# Reviewing a minibinder against a Methylomonas DUF4376 protein

The starting design was a helical minibinder of 69 residues, set against a DUF4376 domain-containing protein from Methylomonas.

Target sequence: MGFYIDGSGLYYEGDRIDPSDIEVEQRPSSAFIYVDGSWVADLSALKSKKLASLKALLQSAIVVGIESEALGSPHAYPTALTDQANLNGLVTETLLPGAAAEFKFWCADSAGNWLRRAHTAEQIRQVGIDVATHIKAQQSHYEALLISVENAEDVDSVAAVVW

Starting binder: RNLTYMDFKRLIEAAERISPGRDPNEVLLKLAERWQEMQEQQRQAAGDPERQKELTREFLEAAEEILRQ

Here is the predicted structure of the unmutated complex.
């Protein structure tokens, strides 16, 4: 079992395939390239990988839910895309003539019990504000981290960018 | 009782301190994805406290496995 670079420059692990393949030390990760007898970080590849990770984290951070005190005590609200759409529909309805007296929306109380709970128009609008505030905060956090990745000049600086 | 968003935030904070030698972003992503799945299942199980206890147990077991890797 060994580590090799073939004649076309491809890295592989296992048994030597061609006698002319170059035996090397194990590749530290897919973000390294073999240059003049040593593994060298490909900074551009590391940045691309970090950016993809950060984008996935932004999307996850938006949809994991929020806490709001719109009902007078802390309740958890879902923030998946369909939940956002349903909430926005309710908020819009509160602004139209003839709005209903109550608006039911899914949330969990401090004991974690999920129910479609009644909200007044003011309460549903507060949940809407709280969700929008959460999304904006996550987007701003992501943007700051993108700048940090762009400005990173070495492997350690790229690795230090965490959510 | 069922897990709340505050419990998830505490779990995330703990995970950031416990996973040496791992990419914290990968750990966070896995936990967040599993949490979202559990929350959706909890909502679908509204009114079924035994199922909700089972879902909580399943999430905690999955989270423990994610942290151990």
């Amino acid at each position: 079992m060994g580590f090799y670079i073939d004649g076309s420059g491809l890295y592989y692990e296992g048994d030597r395939i061609d006698p002319s393949d170059i035996e090397v030390e194990q590749r530290p990760s897919s973000a390294f390239i073999y240059v003049d007898g040593s593994w060298v970080a490909d900074l551009s590849a590391l940045k691309s990988k970090k950016l993809a990770s950060l984008k996935a984290l932004l999307q996850s951070a938006i949809v994991v839910g929020i806490e709001s005190e719109a009902l007078g005590s802390p309740h958890a609200y879902p923030t998946a895309l369909t939940d956002q759409a349903n909430l926005n529909g309710l908020v819009t309805e509160t602004l139209l003539p003839g709005a209903a007296a109550e608006f039911k929306f899914w949330c969990a109380d401090s004991a974690g019990n999920w129910l479609r709970r009644a909200h007044t128009a003011e309460q549903i609008r507060q949940v809407g504000i709280d969700v929008a505030t959460h999304i904006k905060a996550q987007q701003s956090h992501y943007e700051a981290l993108l700048i940090s990745v762009e400005n990173a000049e070495d492997v350690d600086s790229v690795a230090a960018v965490v959510w | 009782r069922n897990l709340t968003y505050m419990d998830f935030k505490r779990l995330i904070e703990a995970a950031e301190r416990i996973s040496p030698g791992r990419d914290p972003n990968e750990v966070l992503l896995k936990l967040a994805e599993r949490w979202q799945e559990m929350q959706e299942q909890q909502r679908q199980a509204a009114g079924d406290p035994e199922r909700q206890k089972e879902l909580t147990r399943e999430f905690l077991e999955a989270a423990e496995e994610i942290l151990r890797q």

Helix 2 of the binder made most of the interface. Pro24, Asn25, Leu28 and Leu29 covered the target's Ala56, Leu57 and Val162, while Trp35 and Gln36 met the target's Val64 and Val63. Farther along, the binder's Arg43 formed a salt bridge with the target's Asp83 and joined Ala46 against the target's Trp106. From helix 1, Tyr5 and Phe8 also reached the target's Val64, and the binder's Asn2 lay against the target's Gly112.

All structures and changes in binding described here are a computer model's predictions, not experimental observations. Each design was made from, and compared with, the best one so far, called the parent.

## 1. Asn25→Leu

In binder helix 2, Asn25 rested against the target's Leu57 and Val162 and hydrogen-bonded to the backbone of Trp163. With leucine there, the design was predicted to bind more weakly and was set aside. It could not be placed reliably on the target. Leucine is similar in size but cannot make that hydrogen bond, so the amide was probably an anchor.

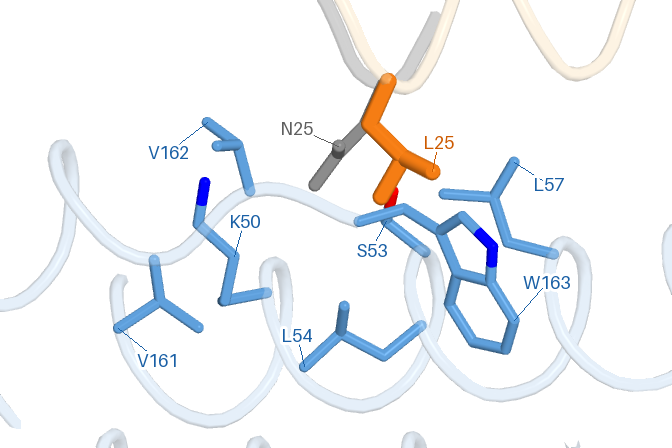
Asn25→Leu laid onto the parent's pose near target Leu57, Val162 and Trp163, with the old side chain gray, the new one orange and target residues blue. The close-ups each come from a single predicted structure, whose polar contacts are dashed; only those that persist from model to model count as bonds in the text.

## 2. Met6→Arg

Met6, in binder helix 1, only grazed the target's Glu67. Arginine was predicted to improve binding, and this design became the parent. A positive charge near a glutamate is plausibly favorable, but Arg6 held no consistent contact in this model, so the contacts did not explain the gain.

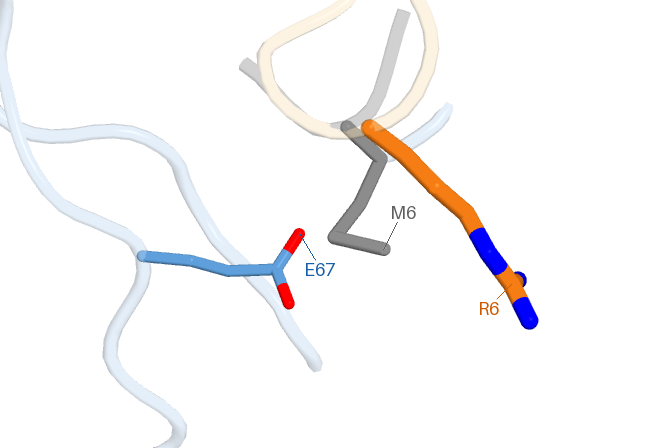
Met6→Arg beside the target's Glu67.

## 3. Ala32→Ile

Midway along binder helix 2, Ala32 made slight contact with the target's Ser60 and Val64. The isoleucine design was predicted to bind far more weakly and was dropped. No dependable binding arrangement emerged. Isoleucine branches right beside the backbone, and that rigid bulk may have kept the helix from settling against the target.

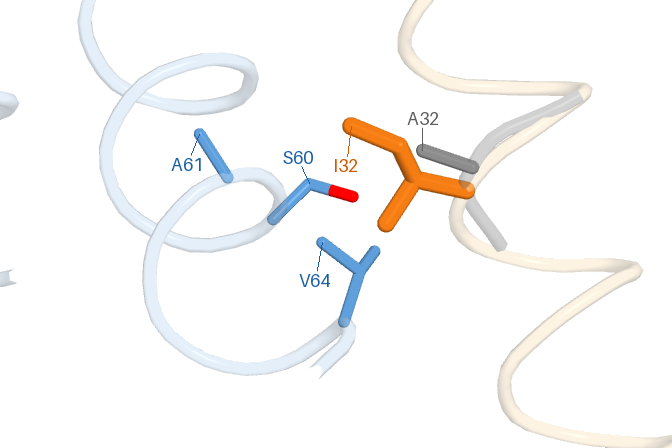
Ala32→Ile laid onto the parent's pose by target Ser60, Ala61 and Val64.

## 4. Asp23→Asn, Glu33→Gln and Gln52→Arg

These binder residues, in a loop, helix 2 and helix 3, lightly brushed the target's Lys50, Ser60 and Asn113, respectively. Together the edits were predicted to impair binding, and none was kept.

Asn23 lost touch with the target, Gln33 stayed marginal, and Arg52 hydrogen-bonded to Asn113. The binder's Asn2 also traded a hydrogen bond with the target's Gly112 backbone for one with Ala111. That shift or the loss of negative charge near Lys50 could have mattered, but no edit was isolated.

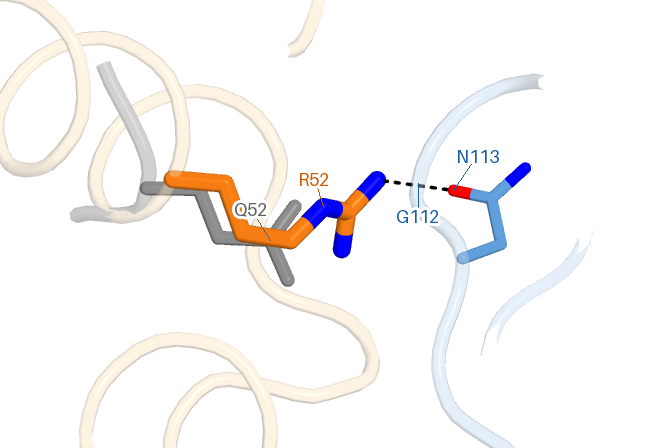
Gln52→Arg near the target's Gly112 and Asn113.

## 5. Tyr5→Phe

In the parent, Tyr5 of helix 1 lay against the target's Gly65 and Ile66. The phenylalanine design was predicted to bind more tightly and took over as parent. Its ring contacted Val64 and Gly65. Removing the hydroxyl may have let it settle closer to the nonpolar valine.

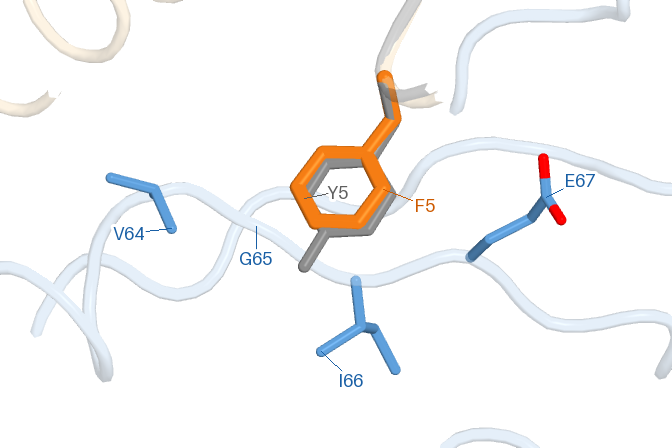
Tyr5→Phe along target Val64, Gly65, Ile66 and Glu67.

## 6. Arg6→Leu

In the current parent, Arg6 of helix 1 lay against the target's Glu67 and formed a salt bridge with it. Leucine was predicted to impair binding severely, so arginine stayed. Leu6 scarcely reached the glutamate. Since methionine had also fared worse than arginine, this position appeared to reward positive charge over a nonpolar chain.

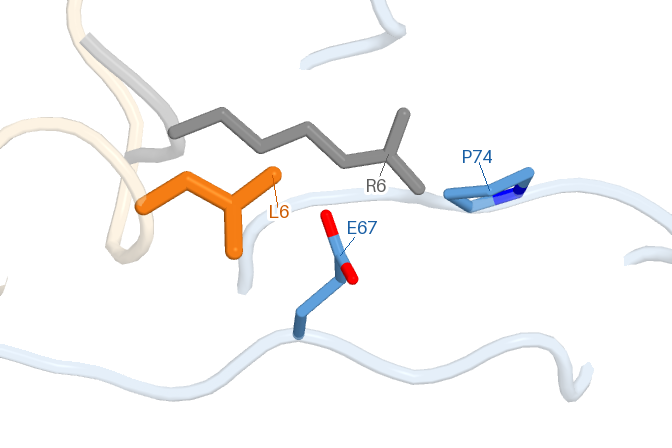
Arg6→Leu near the target's Glu67 and Pro74.

## 7. Asn2→Arg

Asn2, in the binder's N-terminal loop, nestled against the target's Gly112 and hydrogen-bonded to its backbone. With arginine, the design was predicted to bind much more weakly and was discarded. Arg2 still touched Gly112, but its hydrogen bond went to Asn113 instead. A short amide probably matched this loop's backbone better than a long, flexible chain did.

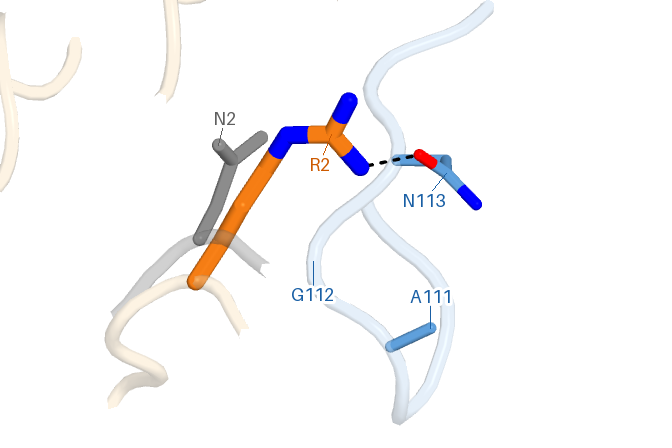
Asn2→Arg at target Ala111, Gly112 and Asn113.

## 8. Trp35→Phe

Trp35 of binder helix 2 both covered the target's Val64 and hydrogen-bonded to its backbone. Phenylalanine was predicted to impair binding and was not retained. The smaller ring kept only a glancing contact with Val64. Tryptophan's advantage likely came from combining a broad surface with a ring NH able to donate a hydrogen bond.

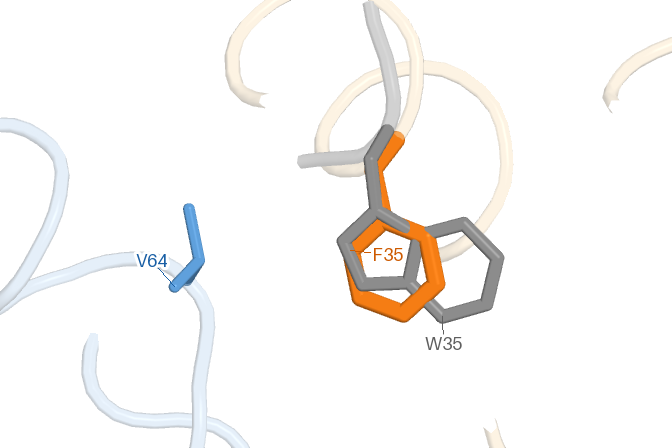
Trp35→Phe beside the target's Val64.

## 9. Asn2→Asp, Leu29→Tyr and Gln36→Met

The binder's Asn2 was bonded to the target's Gly112 backbone. On helix 2, Leu29 contacted the target's Ala56 and Leu57, and Gln36 contacted Val63 and Val64. This combination was predicted to bind far more weakly, leaving the parent in place.

Asp2 moved to Ala111 without the hydrogen bond, Tyr29 kept only Ala56, and Met36 retained both valines. New hydrogen bonds from the binder's Gln42 and Gln52 to the target's Trp114 did not compensate. Aspartate lacks the amide's donor and tyrosine may fit poorly beside Leu57, but the loss could not be assigned to one edit.

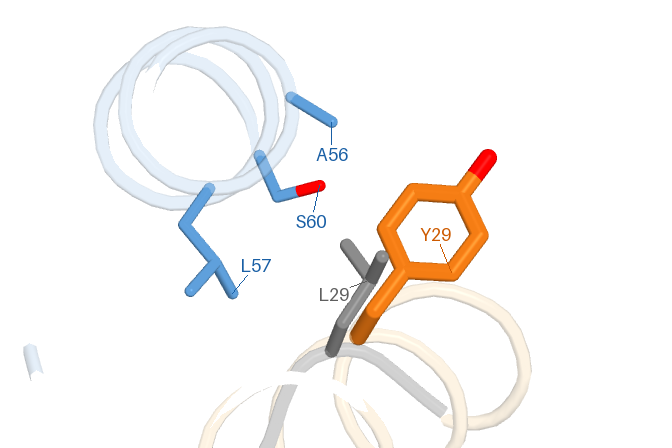
Leu29→Tyr near target Ala56, Leu57 and Ser60.

## 10. Leu29→Met

Leu29 of binder helix 2 sat on the nonpolar patch formed by the target's Ala56 and Leu57. Methionine alone at this position was predicted to impair binding, and leucine remained. Met29 touched the same residues, so the contacts offered no explanation. Leucine's compact, less flexible shape may simply have fitted better.

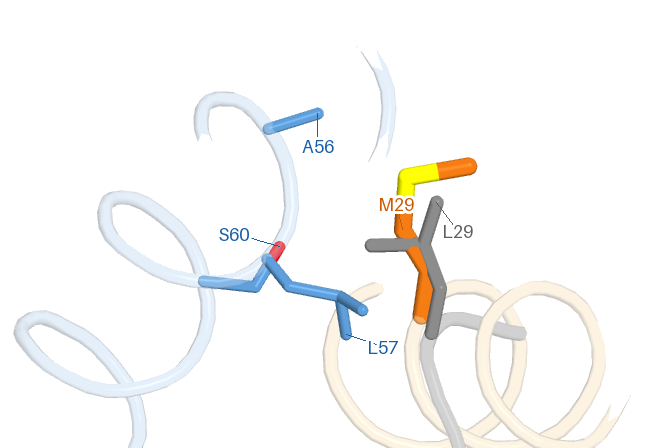
Leu29→Met over target Ala56, Leu57 and Ser60.

## 11. Phe5→Trp, Gln36→Trp and Gln42→Met

Phe5 of binder helix 1 contacted the target's Val64 and Gly65. On helix 2, Gln36 met the target's Val63 and Val64, and Gln42 skimmed Trp114. The design was predicted to bind about as well as the parent, which was kept.

Trp5 spread over Gly65, Ile66 and Glu67, hydrogen-bonding to the Gly65 backbone. Trp36 bonded to the Val63 backbone and reached Ala80, while Met42 stayed peripheral. The binder's Asn2 and Gln39 also gained hydrogen bonds. However, both new tryptophans left Val64, and the binder's Arg6 no longer lay closely against Glu67, so gains and losses may have canceled.

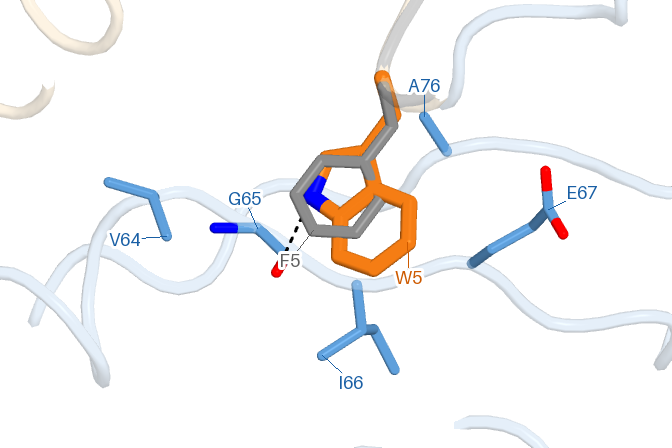
Phe5→Trp along target Val64 through Glu67 and Ala76.

## 12. Phe8→Leu

Phe8, in binder helix 1, pressed against the target's Val64. The leucine design was predicted to bind more weakly and went no further. Leu8 still reached Val64, but the binder's Arg6 lost its salt bridge to Glu67, and Leu28 lost contact with the target's Leu57. These indirect losses suggested that the aromatic ring helped position both helices.

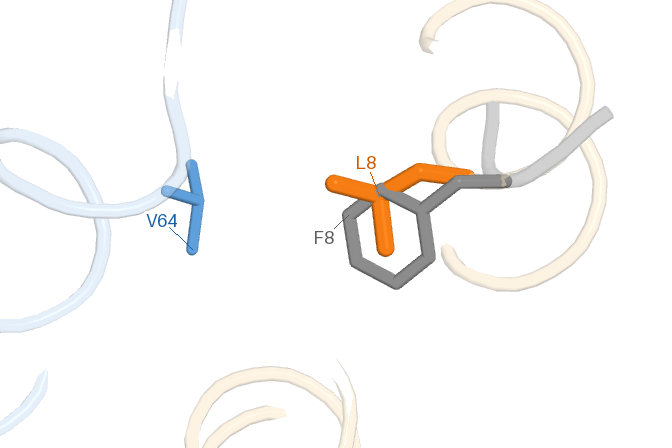
Phe8→Leu next to the target's Val64.

## 13. Ala32→Gln

Ala32 of binder helix 2 still had only faint contact with the target's Ser60 and Val64. Glutamine was predicted to improve binding, giving a new parent. Gln32 hydrogen-bonded to Ser60 and lay against Val64. Size alone was therefore unlikely to have been isoleucine's problem: a chain that is slender near the backbone and polar at its tip seemed able to serve both neighbors.

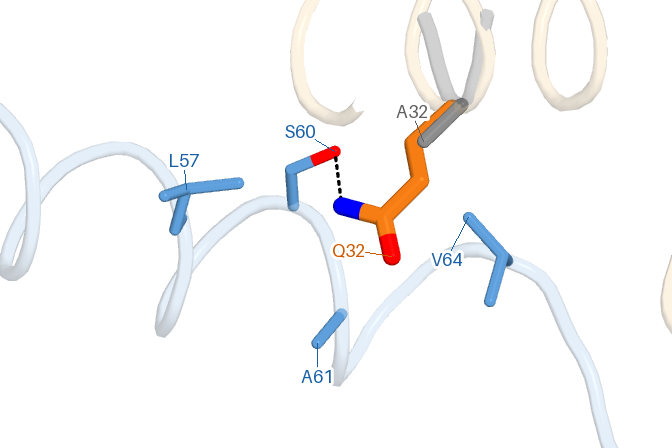
Ala32→Gln among target Leu57, Ser60, Ala61 and Val64.

## 14. Asn25→Trp

In this parent, Asn25 of helix 2 contacted the target's Leu57 and Val162 and hydrogen-bonded to the backbone at Val161 and Trp163. Tryptophan was predicted to impair binding greatly and was rejected. As with leucine, the model found no trustworthy placement. The large ring probably could neither fit the site nor reproduce the amide's paired donor and acceptor.

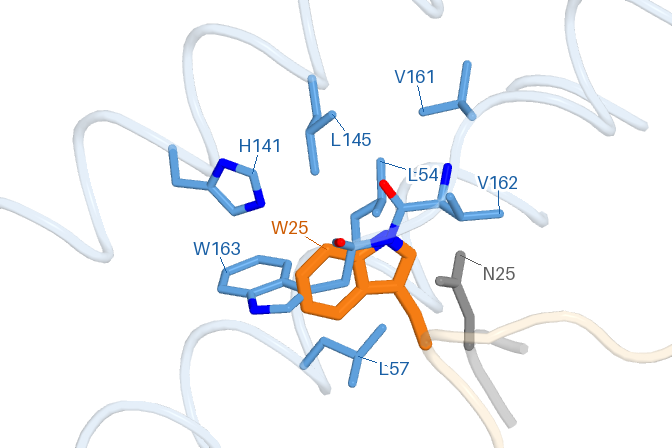
Asn25→Trp laid onto the parent's pose near target Leu57, Val161, Val162 and Trp163.

## 15. Glu16→Arg, Gln36→Ile and Glu40→Gln

Glu16, in binder helix 1, had no lasting target contact. On helix 2, Gln36 touched the target's Val63, and Glu40 sat near the like-charged Asp83. The edits were predicted to leave binding essentially unchanged, and the parent stood.

Arg16 hydrogen-bonded to the target's Trp163 backbone, Ile36 covered Val63 and Val64, and Gln40 removed the charge pairing without making a contact of its own. These changes looked favorable, so the contacts did not account for the flat result.

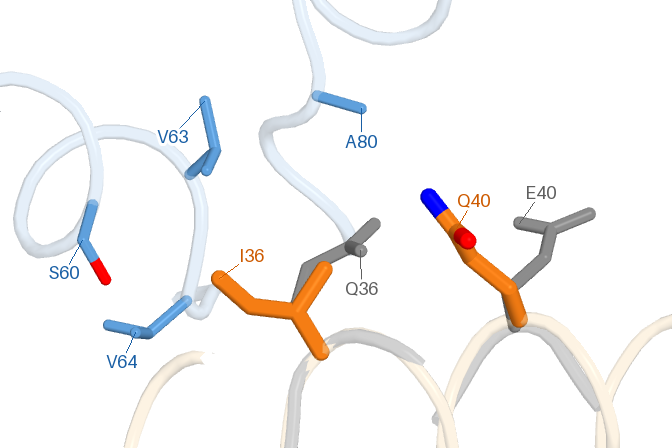
Gln36→Ile and Glu40→Gln near target Ser60, Val63, Val64 and Ala80.

## 16. Leu3→Val, Glu16→Arg and Gln36→Ile

Leu3, in the binder's N-terminal loop, grazed the target's Gly112. As before, the binder's Glu16 had no regular partner and Gln36 touched the target's Val63. This design was predicted to bind more tightly, and all three edits were carried forward.

Val3 made no persistent contact, Arg16 again bonded to the Trp163 backbone, and Ile36 met Ser60, Val63 and Val64. The binder's Phe5 reached the target's Ala76, Gln39 bonded to the Val64 backbone, and Glu40 no longer lay near Asp83. The binder may have seated better overall. Because the previous design shared the edits at 16 and 36 without a gain, and differed at both 3 and 40, no single edit could be credited.

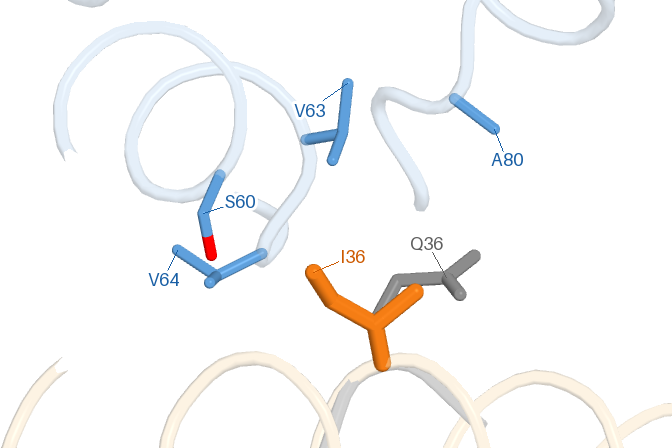
Gln36→Ile near target Ser60, Val63, Val64 and Ala80.

## 17. Gln39→Gly

Gln39 of binder helix 2 hydrogen-bonded to the target's Val64 backbone and rested against Trp114. With glycine, the design was predicted to bind more weakly, so glutamine was retained. Both contacts disappeared, the binder's Phe5 left Val64, and Ala46 left Trp114. Besides removing a useful side chain, glycine may have loosened the helix.

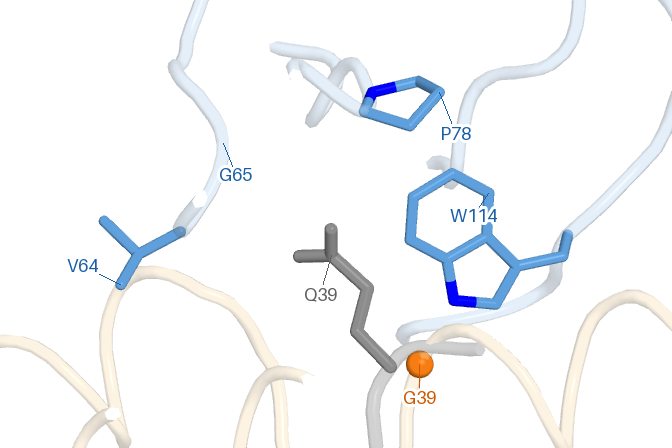
Gln39→Gly near target Val64, Gly65, Pro78 and Trp114.

## 18. Lys30→Gln

Lys30, in binder helix 2, had no sustained contact with the target. Glutamine was predicted to make little difference to binding and was not adopted. Gln30 also stayed clear of the target, as expected for a position outside the interface.

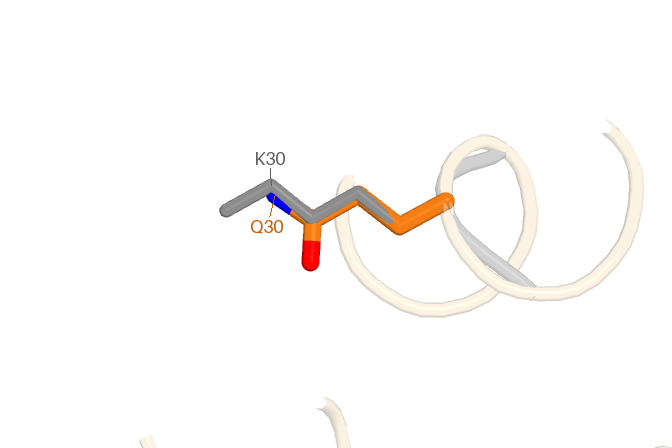
Lys30→Gln, with no target residue close enough to be drawn.

## The resulting binder

Design 16 was the best overall, carrying Leu3→Val, Tyr5→Phe, Met6→Arg, Glu16→Arg, Ala32→Gln and Gln36→Ile. It was predicted to bind far more tightly than the starting design, with a confidently modelled interface.

Final binder: RNVTFRDFKRLIEAARRISPGRDPNEVLLKLQERWIEMQEQQRQAAGDPERQKELTREFLEAAEEILRQ

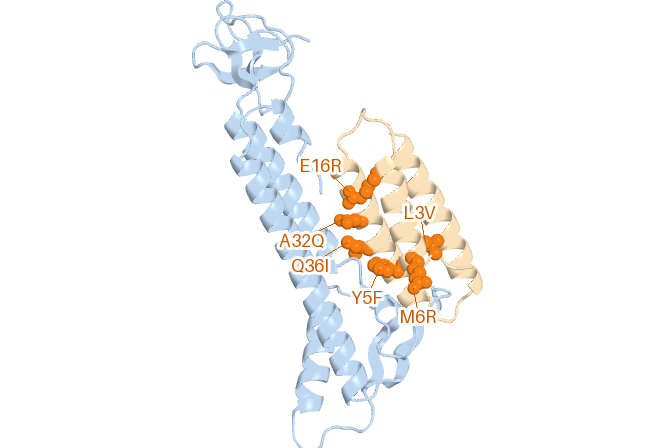
The whole final complex, with the target pale blue, the binder pale orange and side chains that differ from the start as orange spheres.

## What this target wants

The predictions favored surrounding the target's Val64 with side chains that cover its nonpolar surface or bond to its backbone. On the binder, that meant phenylalanine at 5 and 8, tryptophan at 35, and glutamine at 39 and at 32, where it also bonded to the target's Ser60. Leucine at binder positions 28 and 29 covered the target's Leu57.

Short amides were favored at both ends of the site: the binder's Asn2 at the target's Gly112 loop, and Asn25 at the target's C-terminal backbone. Arginine at binder position 6 paired with the target's Glu67. The binder's Arg43 held its salt bridge to Asp83 but was never varied, while Val3, Arg16 and Ile36 were supported only as a group.

The predictions argued most strongly against bulky replacements for the binder's Asn2 or Asn25, a β-branched residue such as isoleucine at 32, and a nonpolar chain at 6. They also disfavored shrinking the aromatics at 8 and 35, replacing Leu29, and placing glycine at 39. Extra hydrogen bonds at the edges did not, in these models, make up for disturbing the main anchors.